Scientist: The target is the ribosomal subunit interface protein from Armatimonas: MNIQVQGRHLVVSDVLRQHAELVLQRLGRQFPAIRHGHITLTLGRQEHQVDIRVWAEGLDLRSEAHGEDLYAALSRAAGKLERRLQKGNDRNYRFGNHHGQHATLRCPDQRPLARLRPET

The starting nanobody, numbered sequentially along the chain, is: QVQLVESGGGSVQAGGSLRLSCAASGTIDSINAMGWFRQAPGKEREGVAALNLLLGRTYYADSVKGRFTVSLDNAKNTVYLQMNSLKPEDTALYYCAASTSLDGEYLWKGNADYWGQGTQVTVSA

Folding the sequences together gives this model.
Amino acid sequence: MNIQVQGRHLVVSDVLRQHAELVLQRLGRQFPAIRHGHITLTLGRQEHQVDIRVWAEGLDLRSEAHGEDLYAALSRAAGKLERRLQKGNDRNYRFGNHHGQHATLRCPDQRPLARLRPET
Amino acid sequence: QVQLVESGGGSVQAGGSLRLSCAASGTIDSINAMGWFRQAPGKEREGVAALNLLLGRTYYADSVKGRFTVSLDNAKNTVYLQMNSLKPEDTALYYCAASTSLDGEYLWKGNADYWGQGTQVTVSA
């Protein structure tokens, strides 16, 4: 998966960029048909916003989330996409036939047990 | 796919300590959060402590902050709950839980994909 990370009202640090890429890579392991992902990190006054857009064959999905910190907002936005992609694999929750909804994704279950990492 | 096995429960006097263990096995590569919940008789199940493995972030209920510590042993695939300065109100059935969601807050909100069978903790006055 090709991943682009863009900041609005902030310069995206290497640590934040690597974390954002890791999150989308884990999503791509569950849904290998995803080819491209774009993350926009927006710094706000009281809350921050993360926008994620992913493209797969016949699929174009977006999510948005807010949070008091960008890491929490990113996790929420990724979780929304994860749920929509899981529903797209379920016949009871498929979107309409208007805009590419027929990819049958196999969810990869294999990854290392996550490591403890400090915030920031 | 994932099995969670709790151990370390028991009876202790107030002010005492216990250490709970939760060993994870199976397709554990899919786990993004692990944590502990408890349910006392006549009460709703509540979150006690959680570990977001993706962010490396820990969460605690206000009632246990400063007394309980959640930790992970990667080599053993085991999550621990160190419980110090135990009080009678800590008496409950304690459950290990795990989530595969990329939203690490899902577990803390009570959304788990896997549950252990529970281990009893009893704290006498």
């Amino acid at each position: 998966m090709n991943i682009q990370v863009q900041g609005r009202h902030l310069v995206v640090s290497d640590v934040l960029r690597q974390h954002a890429e890791l999150v989308l890579q884990r999503l791509g392991r569950q849904f290998p048909a995803i080819r491209h992902g774009h993350i926009t990190l927006t710094l706000g006054r009281q809350e921050h916003q993360v926008d994620i857009r992913v493209w797969a064959e016949g699929l174009d999905l977006r999510s948005e989330a807010h949070g008091e910190d960008l890491y929490a907002a990113l996790s929420r936005a990724a979780g929304k996409l994860e749920r929509r992609l899981q529903k797209g694999n379920d016949r009871n929750y498929r979107f309409g036939n208007h805009h590419g909804q027929h990819a049958t994704l196999r969810c990869p279950d294999q990854r290392p047990l996550a490591r403890l990492r400090p915030e920031t | 796919q994932v099995q969670l096995v709790e151990s370390g429960g028991g009876s202790v006097q107030a002010g005492g300590s216990l250490r709970l263990s939760c060993a994870a096995s199976g397709t554990i590569d899919s786990i993004n959060a692990m944590g502990w919940f408890r349910q006392a008789p006549g009460k709703e199940r509540e979150g006690v402590a959680a570990l977001n493995l993706l962010l490396g972030r820990t969460y605690y209920a206000d009632s246990v902050k400063g007394r309980f510590t959640v930790s992970l042993d990667n080599a053993k695939n085991t999550v621990y709950l160190q419980m110090n300065s135990l009080k009678p109100e800590d008496t409950a059935l304690y459950y290990c839980a795990a989530s595969t969601s990329l939203d690490g807050e899902y577990l803390w909100k009570g959304n788990a994909d896997y549950w252990g069978q529970g281990t009893q903790v009893t704290v006498s006055a």

Colleague: All structures and outcomes here are computed predictions, not measurements.

Scientist: Is Asn32Asp, in CDR1, likely to strengthen binding?

Colleague: No, it probably weakens it greatly. The binder's Asn32 hydrogen bonds to the target's Arg26, and with aspartate the complex cannot be modelled reliably. An acid near arginine looks attractive, so the contacts leave this unexplained. The starting design remains the template, our best so far.

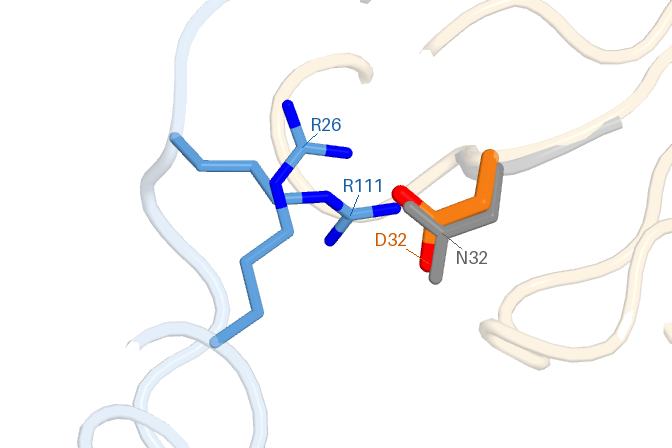
Asn32Asp laid onto the earlier pose near target Arg26 and Arg111, with the old side chain gray, the new one orange and target residues blue. Throughout, dashed lines are the polar contacts of just the one model drawn; the description keeps to bonds found in a majority of the models.

Scientist: Should we expect Tyr106Arg, in CDR3, to be a downgrade from the template?

Colleague: No, essentially a lateral move. Tyrosine hydrogen bonds to the target's Arg83 and lies against it. In a shifted pose, arginine still lies there despite the like charges, which suggests the hydrogen bond is dispensable. The template keeps tyrosine.

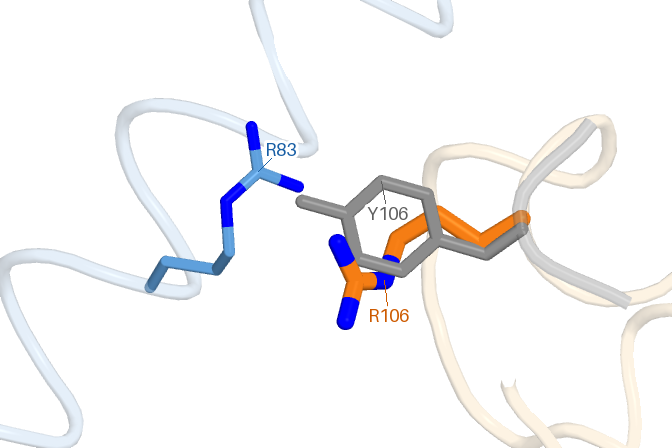
Tyr106Arg beside target Arg83, with the old binder laid onto the new pose.

Scientist: Does Leu55Asn, in CDR2, weaken the modelled interaction?

Colleague: No, it is essentially unaffected, so leucine stays. Leucine touches the target's His19 and Tyr71, whereas asparagine meets its Leu113 as the binder shifts. The binder's Tyr106 leaves target Arg83, but new contacts may compensate, including backbone hydrogen bonds from binder Asp29 and Leu54 to target Arg26 and His19, respectively.

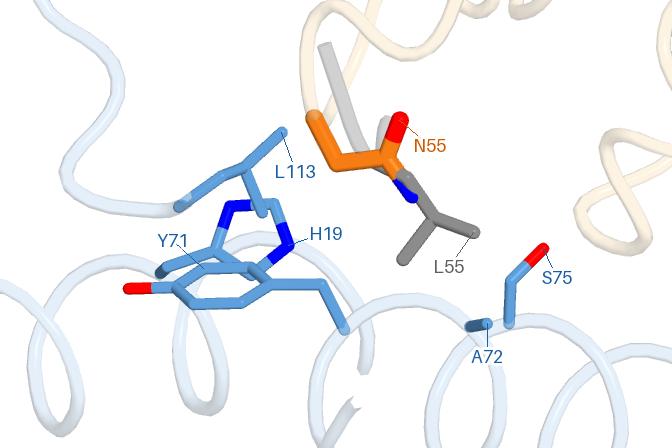
Leu55Asn near target His19, Tyr71 and Leu113, with the old binder laid onto the new pose.

Scientist: Is Leu51Phe, also in CDR2, predicted to be a stronger binder than the template, or a weaker one?

Colleague: Neither, and it is not adopted. Neither side chain touches the target consistently. The pose moves and the binder's Tyr106 loses its hydrogen bond to target Arg83, again at no apparent cost.

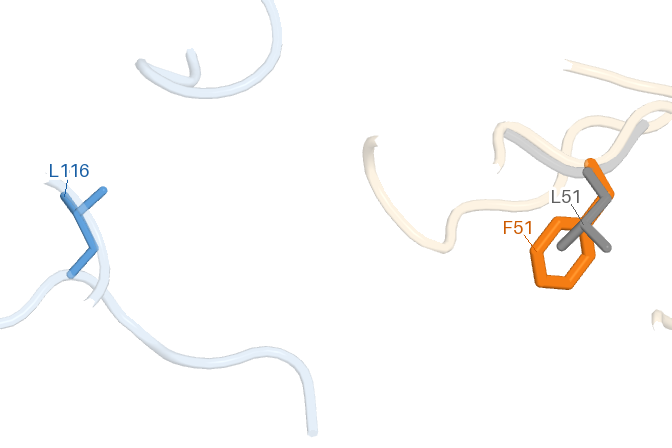
Leu51Phe with target Leu116.

Scientist: Is Leu102Asp, in CDR3, likely to improve binding?

Colleague: No, it probably weakens it severely. Leucine nestles between two target helices, against Arg26 and Leu27 on one and Ala78 and Glu82 on the other, while its backbone hydrogen bonds to Ser75 and Glu82. Aspartate yields no trustworthy complex, plausibly because it loses that hydrophobic fit and puts a negative charge near Glu82.

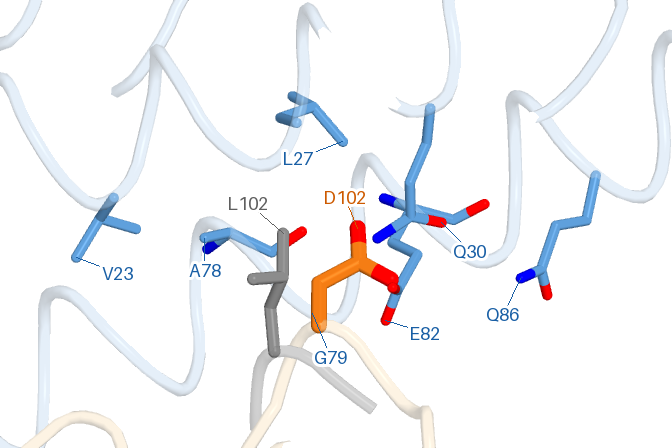
Leu102Asp laid onto the earlier pose, among target Leu27, Ala78 and Glu82.

Scientist: Would Leu102Pro count as a predicted downgrade?

Colleague: Yes, a large one, with no dependable placement on the target. Proline is nonpolar, but it lacks leucine's reach, restricts the backbone and has no amide hydrogen to donate. The site seems to need both the side chain's fit and the backbone hydrogen bonds.

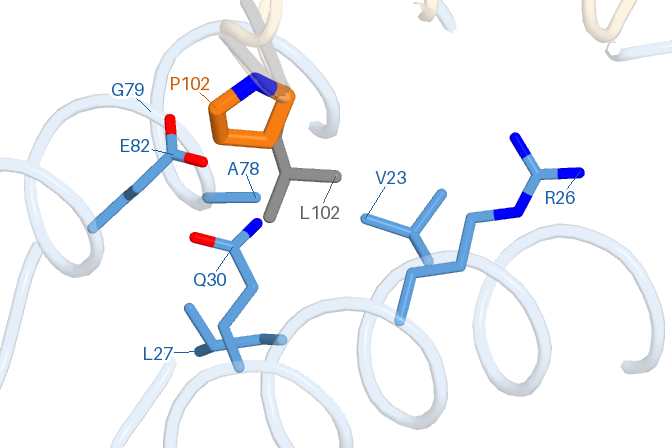
Leu102Pro laid onto the earlier pose, among target Arg26, Leu27, Ala78 and Glu82.

Scientist: Is Ser101Phe, next door, expected to weaken the interaction?

Colleague: Yes, greatly. The serine hydrogen bonds to the target's Glu82, and with phenylalanine the binder finds no convincing position. The ring cannot replace that bond and may also crowd the neighbouring Leu102 of the binder.

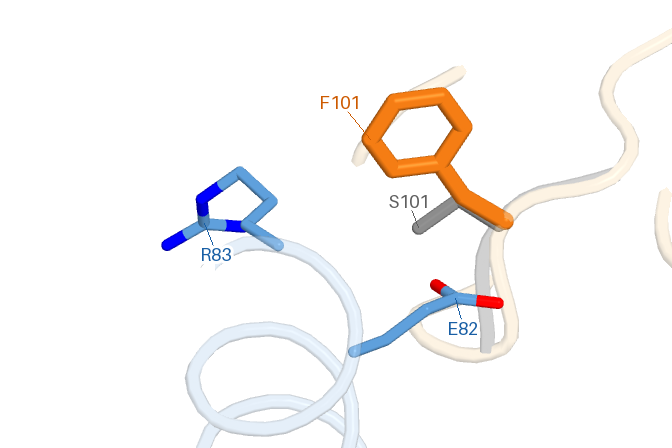
Ser101Phe laid onto the earlier pose, near target Glu82 and Arg83.

Scientist: Which better describes Leu54Ala, in CDR2: a stronger predicted binder or a weaker one?

Colleague: A much weaker one. Leucine rests against the target's Arg26, whose long side chain offers a nonpolar surface. With alanine the docking becomes uncertain, presumably because a methyl group is too short to keep that contact.

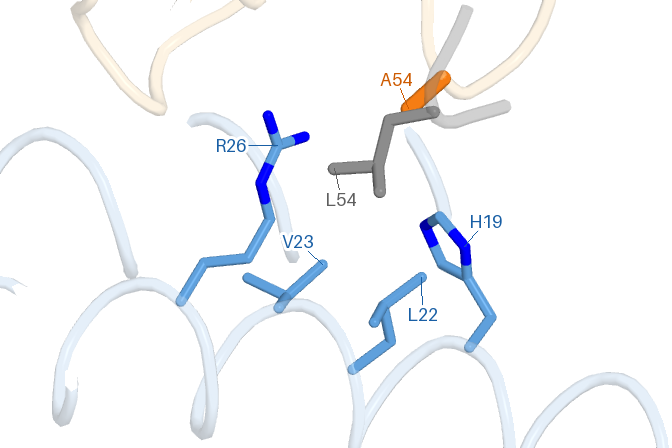
Leu54Ala with target His19, Leu22, Val23 and Arg26.

Scientist: Is Gly56Phe, in the same loop, likely to strengthen binding?

Colleague: No, it probably weakens it. Glycine has no lasting target contact, while phenylalanine reaches Cys107 and Pro108 in a target loop. The pose shifts, bringing binder Asp29 against target Ala103 and adding a backbone hydrogen bond between binder Leu54 and target His19. These gains don't explain the decline, and they show that more contact need not mean a better design.

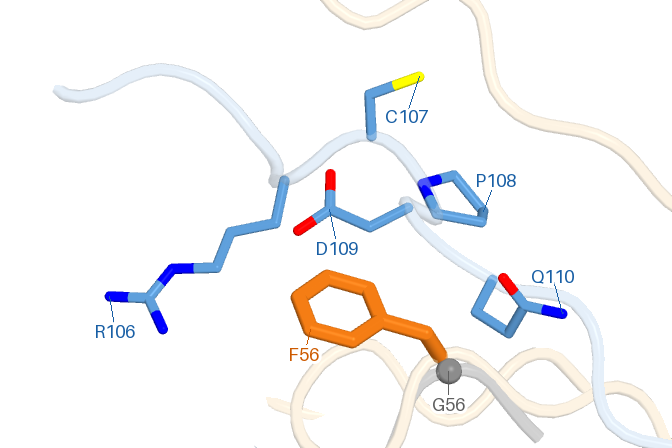
Gly56Phe near target Cys107 and Pro108, with the old binder laid onto the new pose.

Scientist: Should Gly104Arg, in CDR3, be considered a downgrade in the predictions?

Colleague: Yes, a steep one. Glycine's backbone hydrogen bonds to the target's Ser75, holding the loop close to that helix. Arginine gives no credible complex, perhaps because there is too little room for a long, charged side chain.

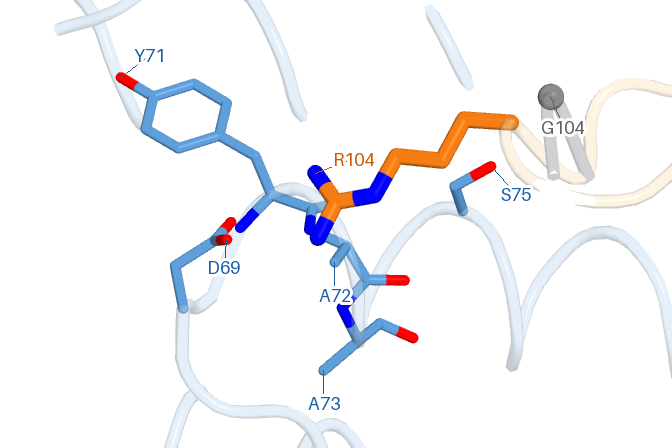
Gly104Arg laid onto the earlier pose, near target Tyr71, Ala72 and Ser75.

Scientist: Does Gly56Glu, in CDR2, weaken the predicted interaction?

Colleague: No, it is about the same, although the binder adopts a different pose. Like glycine, glutamate forms no persistent target contact. The position evidently accepts some side chains, but the template is still the starting design.

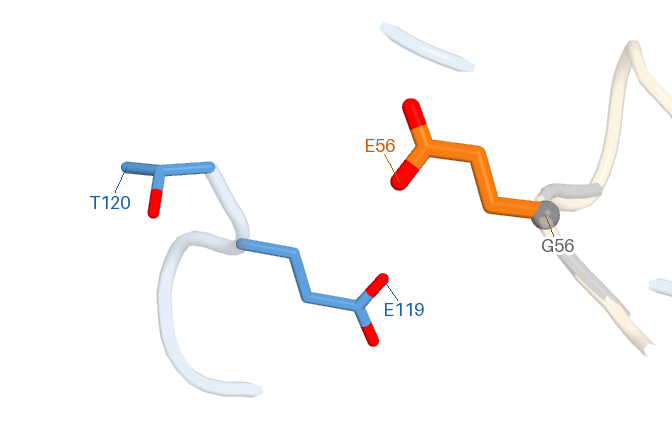
Gly56Glu with target Glu119 and Thr120, and the old binder laid onto the new pose.

Scientist: Does Arg57Phe, in CDR2, come out as a stronger or a weaker modelled binder?

Colleague: A much stronger one, and it becomes the template. Arginine forms a salt bridge with the target's Asp69, whereas phenylalanine lies on the helix at Tyr71, Ala72 and Ser75. Covering that patch may be worth more than an ion pair competing with water.

The accompanying shift could contribute too. Binder Leu51 and Leu53 engage target Cys107, the latter backbone to backbone, and binder Asp29 gains a backbone hydrogen bond to target Arg26. The hydrogen bond from binder Tyr106 to target Arg83 disappears.

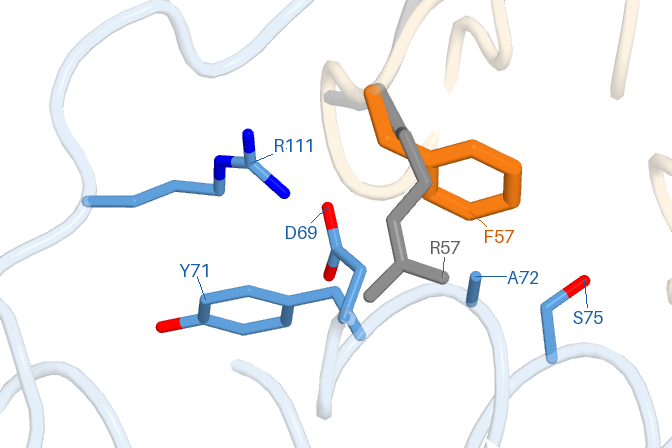
Arg57Phe near target Asp69, Tyr71, Ala72 and Ser75, with the old binder laid onto the new pose.

Scientist: On that template, is Gly104Ser, in CDR3, likely to strengthen binding?

Colleague: Yes, likely by a lot, so the template now carries Arg57Phe + Gly104Ser. The backbone hydrogen bond to target Ser75 persists, and binder Leu55 stops touching that residue, neither of which explains the gain. Serine may steady the loop by being less flexible than glycine, while still fitting where arginine apparently cannot.

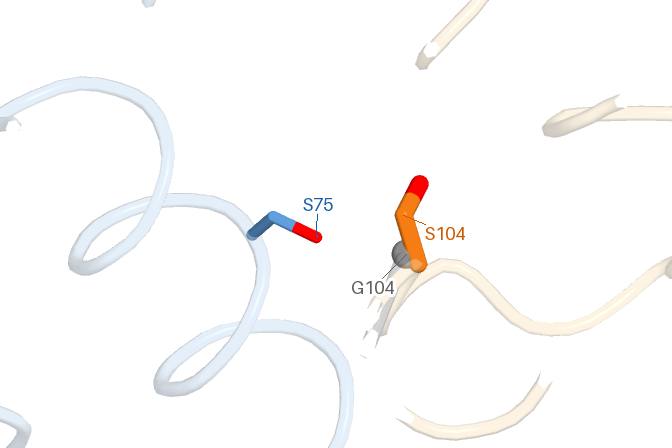
Gly104Ser beside target Ser75.

Scientist: Is Leu55Phe, in CDR2, a predicted downgrade from this template?

Colleague: Yes, a clear one. Leucine now touches the target's His19, Val23, Tyr71 and Leu74, and phenylalanine touches the same residues. The rigid ring may simply fit less well. Since the smaller asparagine is tolerated in the starting design, excess bulk is a plausible problem.

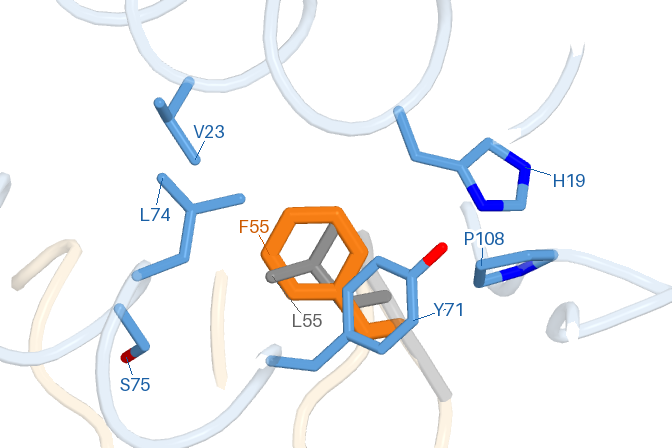
Leu55Phe among target His19, Val23, Tyr71 and Leu74.

Scientist: Does Ser104Asp, in CDR3, weaken the computed interaction?

Colleague: Yes, sharply. Serine's backbone hydrogen bond to target Ser75 gives way to a glancing contact. Binder Phe57 leaves target Ala72 and Ser75 and picks up Arg115, while binder Leu55 loses target Leu74. Together with the arginine result, this suggests that position 104 needs something small and uncharged, and that disturbing it also unsettles CDR2.

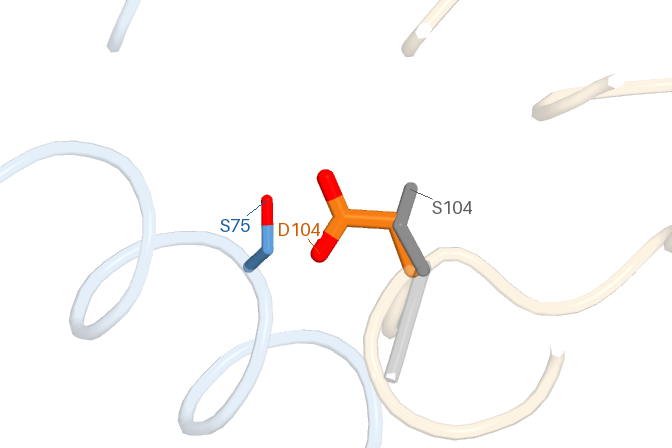
Ser104Asp beside target Ser75.

Scientist: Should we expect Tyr106Trp, in CDR3, to bind more strongly or more weakly?

Colleague: Neither; it is predicted to bind equivalently, so tyrosine stays. Both rings lie against the target's Arg83. As arginine is also tolerated here in the starting design, the position seems undemanding, at least among large side chains.

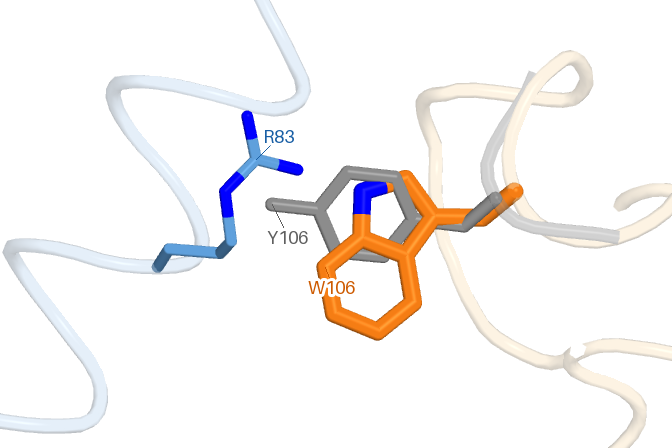
Tyr106Trp beside target Arg83.

Scientist: Is Asp103Tyr, in the same loop, likely to improve binding?

Colleague: No, it probably weakens it considerably. Both residues lie against the target's Arg76. Binder Leu54 gains contact with target Val23, while binder Tyr106 loses Arg83. Aspartate's negative charge may suit this arginine-rich face, or the ring may disturb the loop, but the contacts don't settle which.

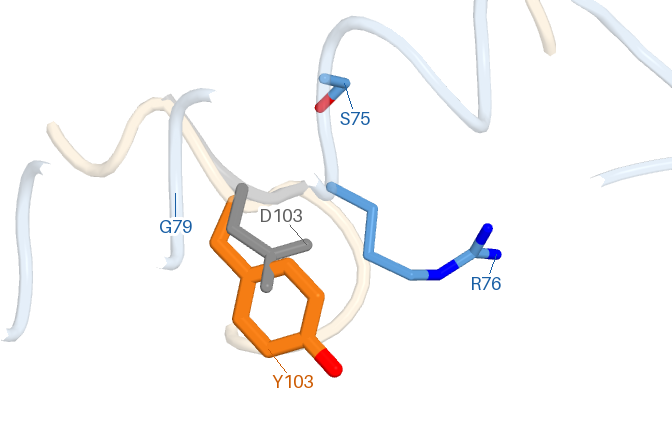
Asp103Tyr near target Ser75, Arg76 and Gly79, with the old binder laid onto the new pose.

Scientist: On the current template, should Leu102Pro be considered a predicted downgrade?

Colleague: Yes, a major one, as in the starting design. Leucine still spans the two target helices and makes backbone hydrogen bonds to Ser75 and Glu82, while proline leaves no reliable pose. The gains elsewhere apparently cannot replace this anchor.

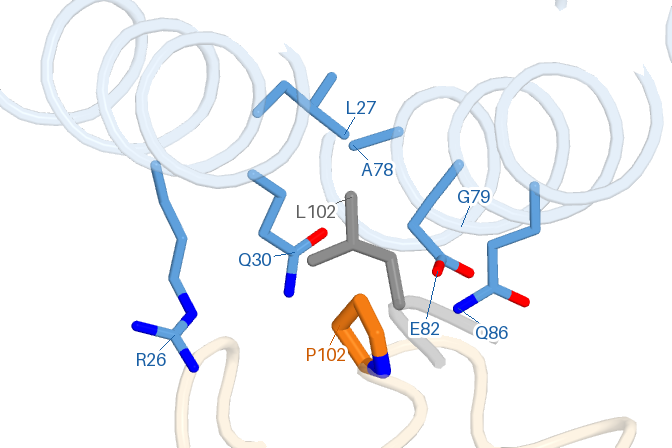
Leu102Pro among target Arg26, Leu27, Ala78 and Glu82.

Scientist: Which design is best overall?

Colleague: Arg57Phe + Gly104Ser, with a confidently modelled interface and far better predicted binding than the start. Its sequence is: QVQLVESGGGSVQAGGSLRLSCAASGTIDSINAMGWFRQAPGKEREGVAALNLLLGFTYYADSVKGRFTVSLDNAKNTVYLQMNSLKPEDTALYYCAASTSLDSEYLWKGNADYWGQGTQVTVSA

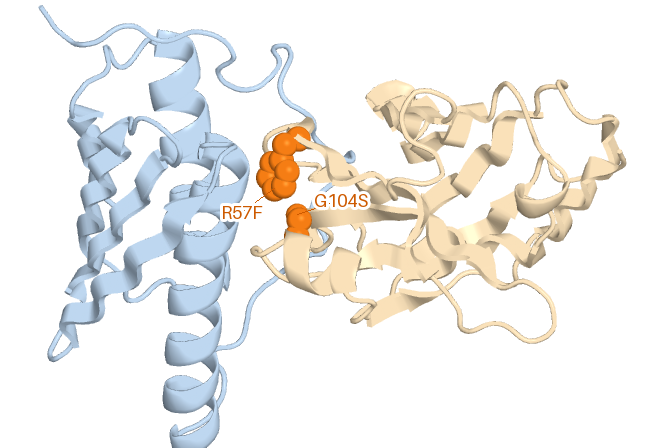
The whole final complex, with the target pale blue, the binder pale orange and the side chains changed from the start, Phe57 and Ser104, as orange spheres.

Scientist: What does this target want from a binder?

Colleague: The predictions favor hydrophobic side chains fitted to its two helices. The binder's Leu102 sits between them, Leu54 covers target Leu22 and Arg26, and Phe57 covers target Tyr71, Ala72 and Ser75, outperforming a salt-bridging arginine.

Around these, they favor small, neutral polar residues: binder Asn32 at target Arg26, Ser101 at Glu82 and Ser104 at Ser75. The binder's Asp103 is worth keeping against target Arg76, which also forms a salt bridge with binder Glu105. That salt bridge is untested, as are the CDR1 and framework contacts with the target loop around Leu105. Binder positions 51 and 106 appear more forgiving.

The predictions argue against aspartate or proline at binder position 102, either charge at 104, aspartate at 32, trimming Leu54 to alanine, and aromatic bulk at 55, 56, 101 or 103.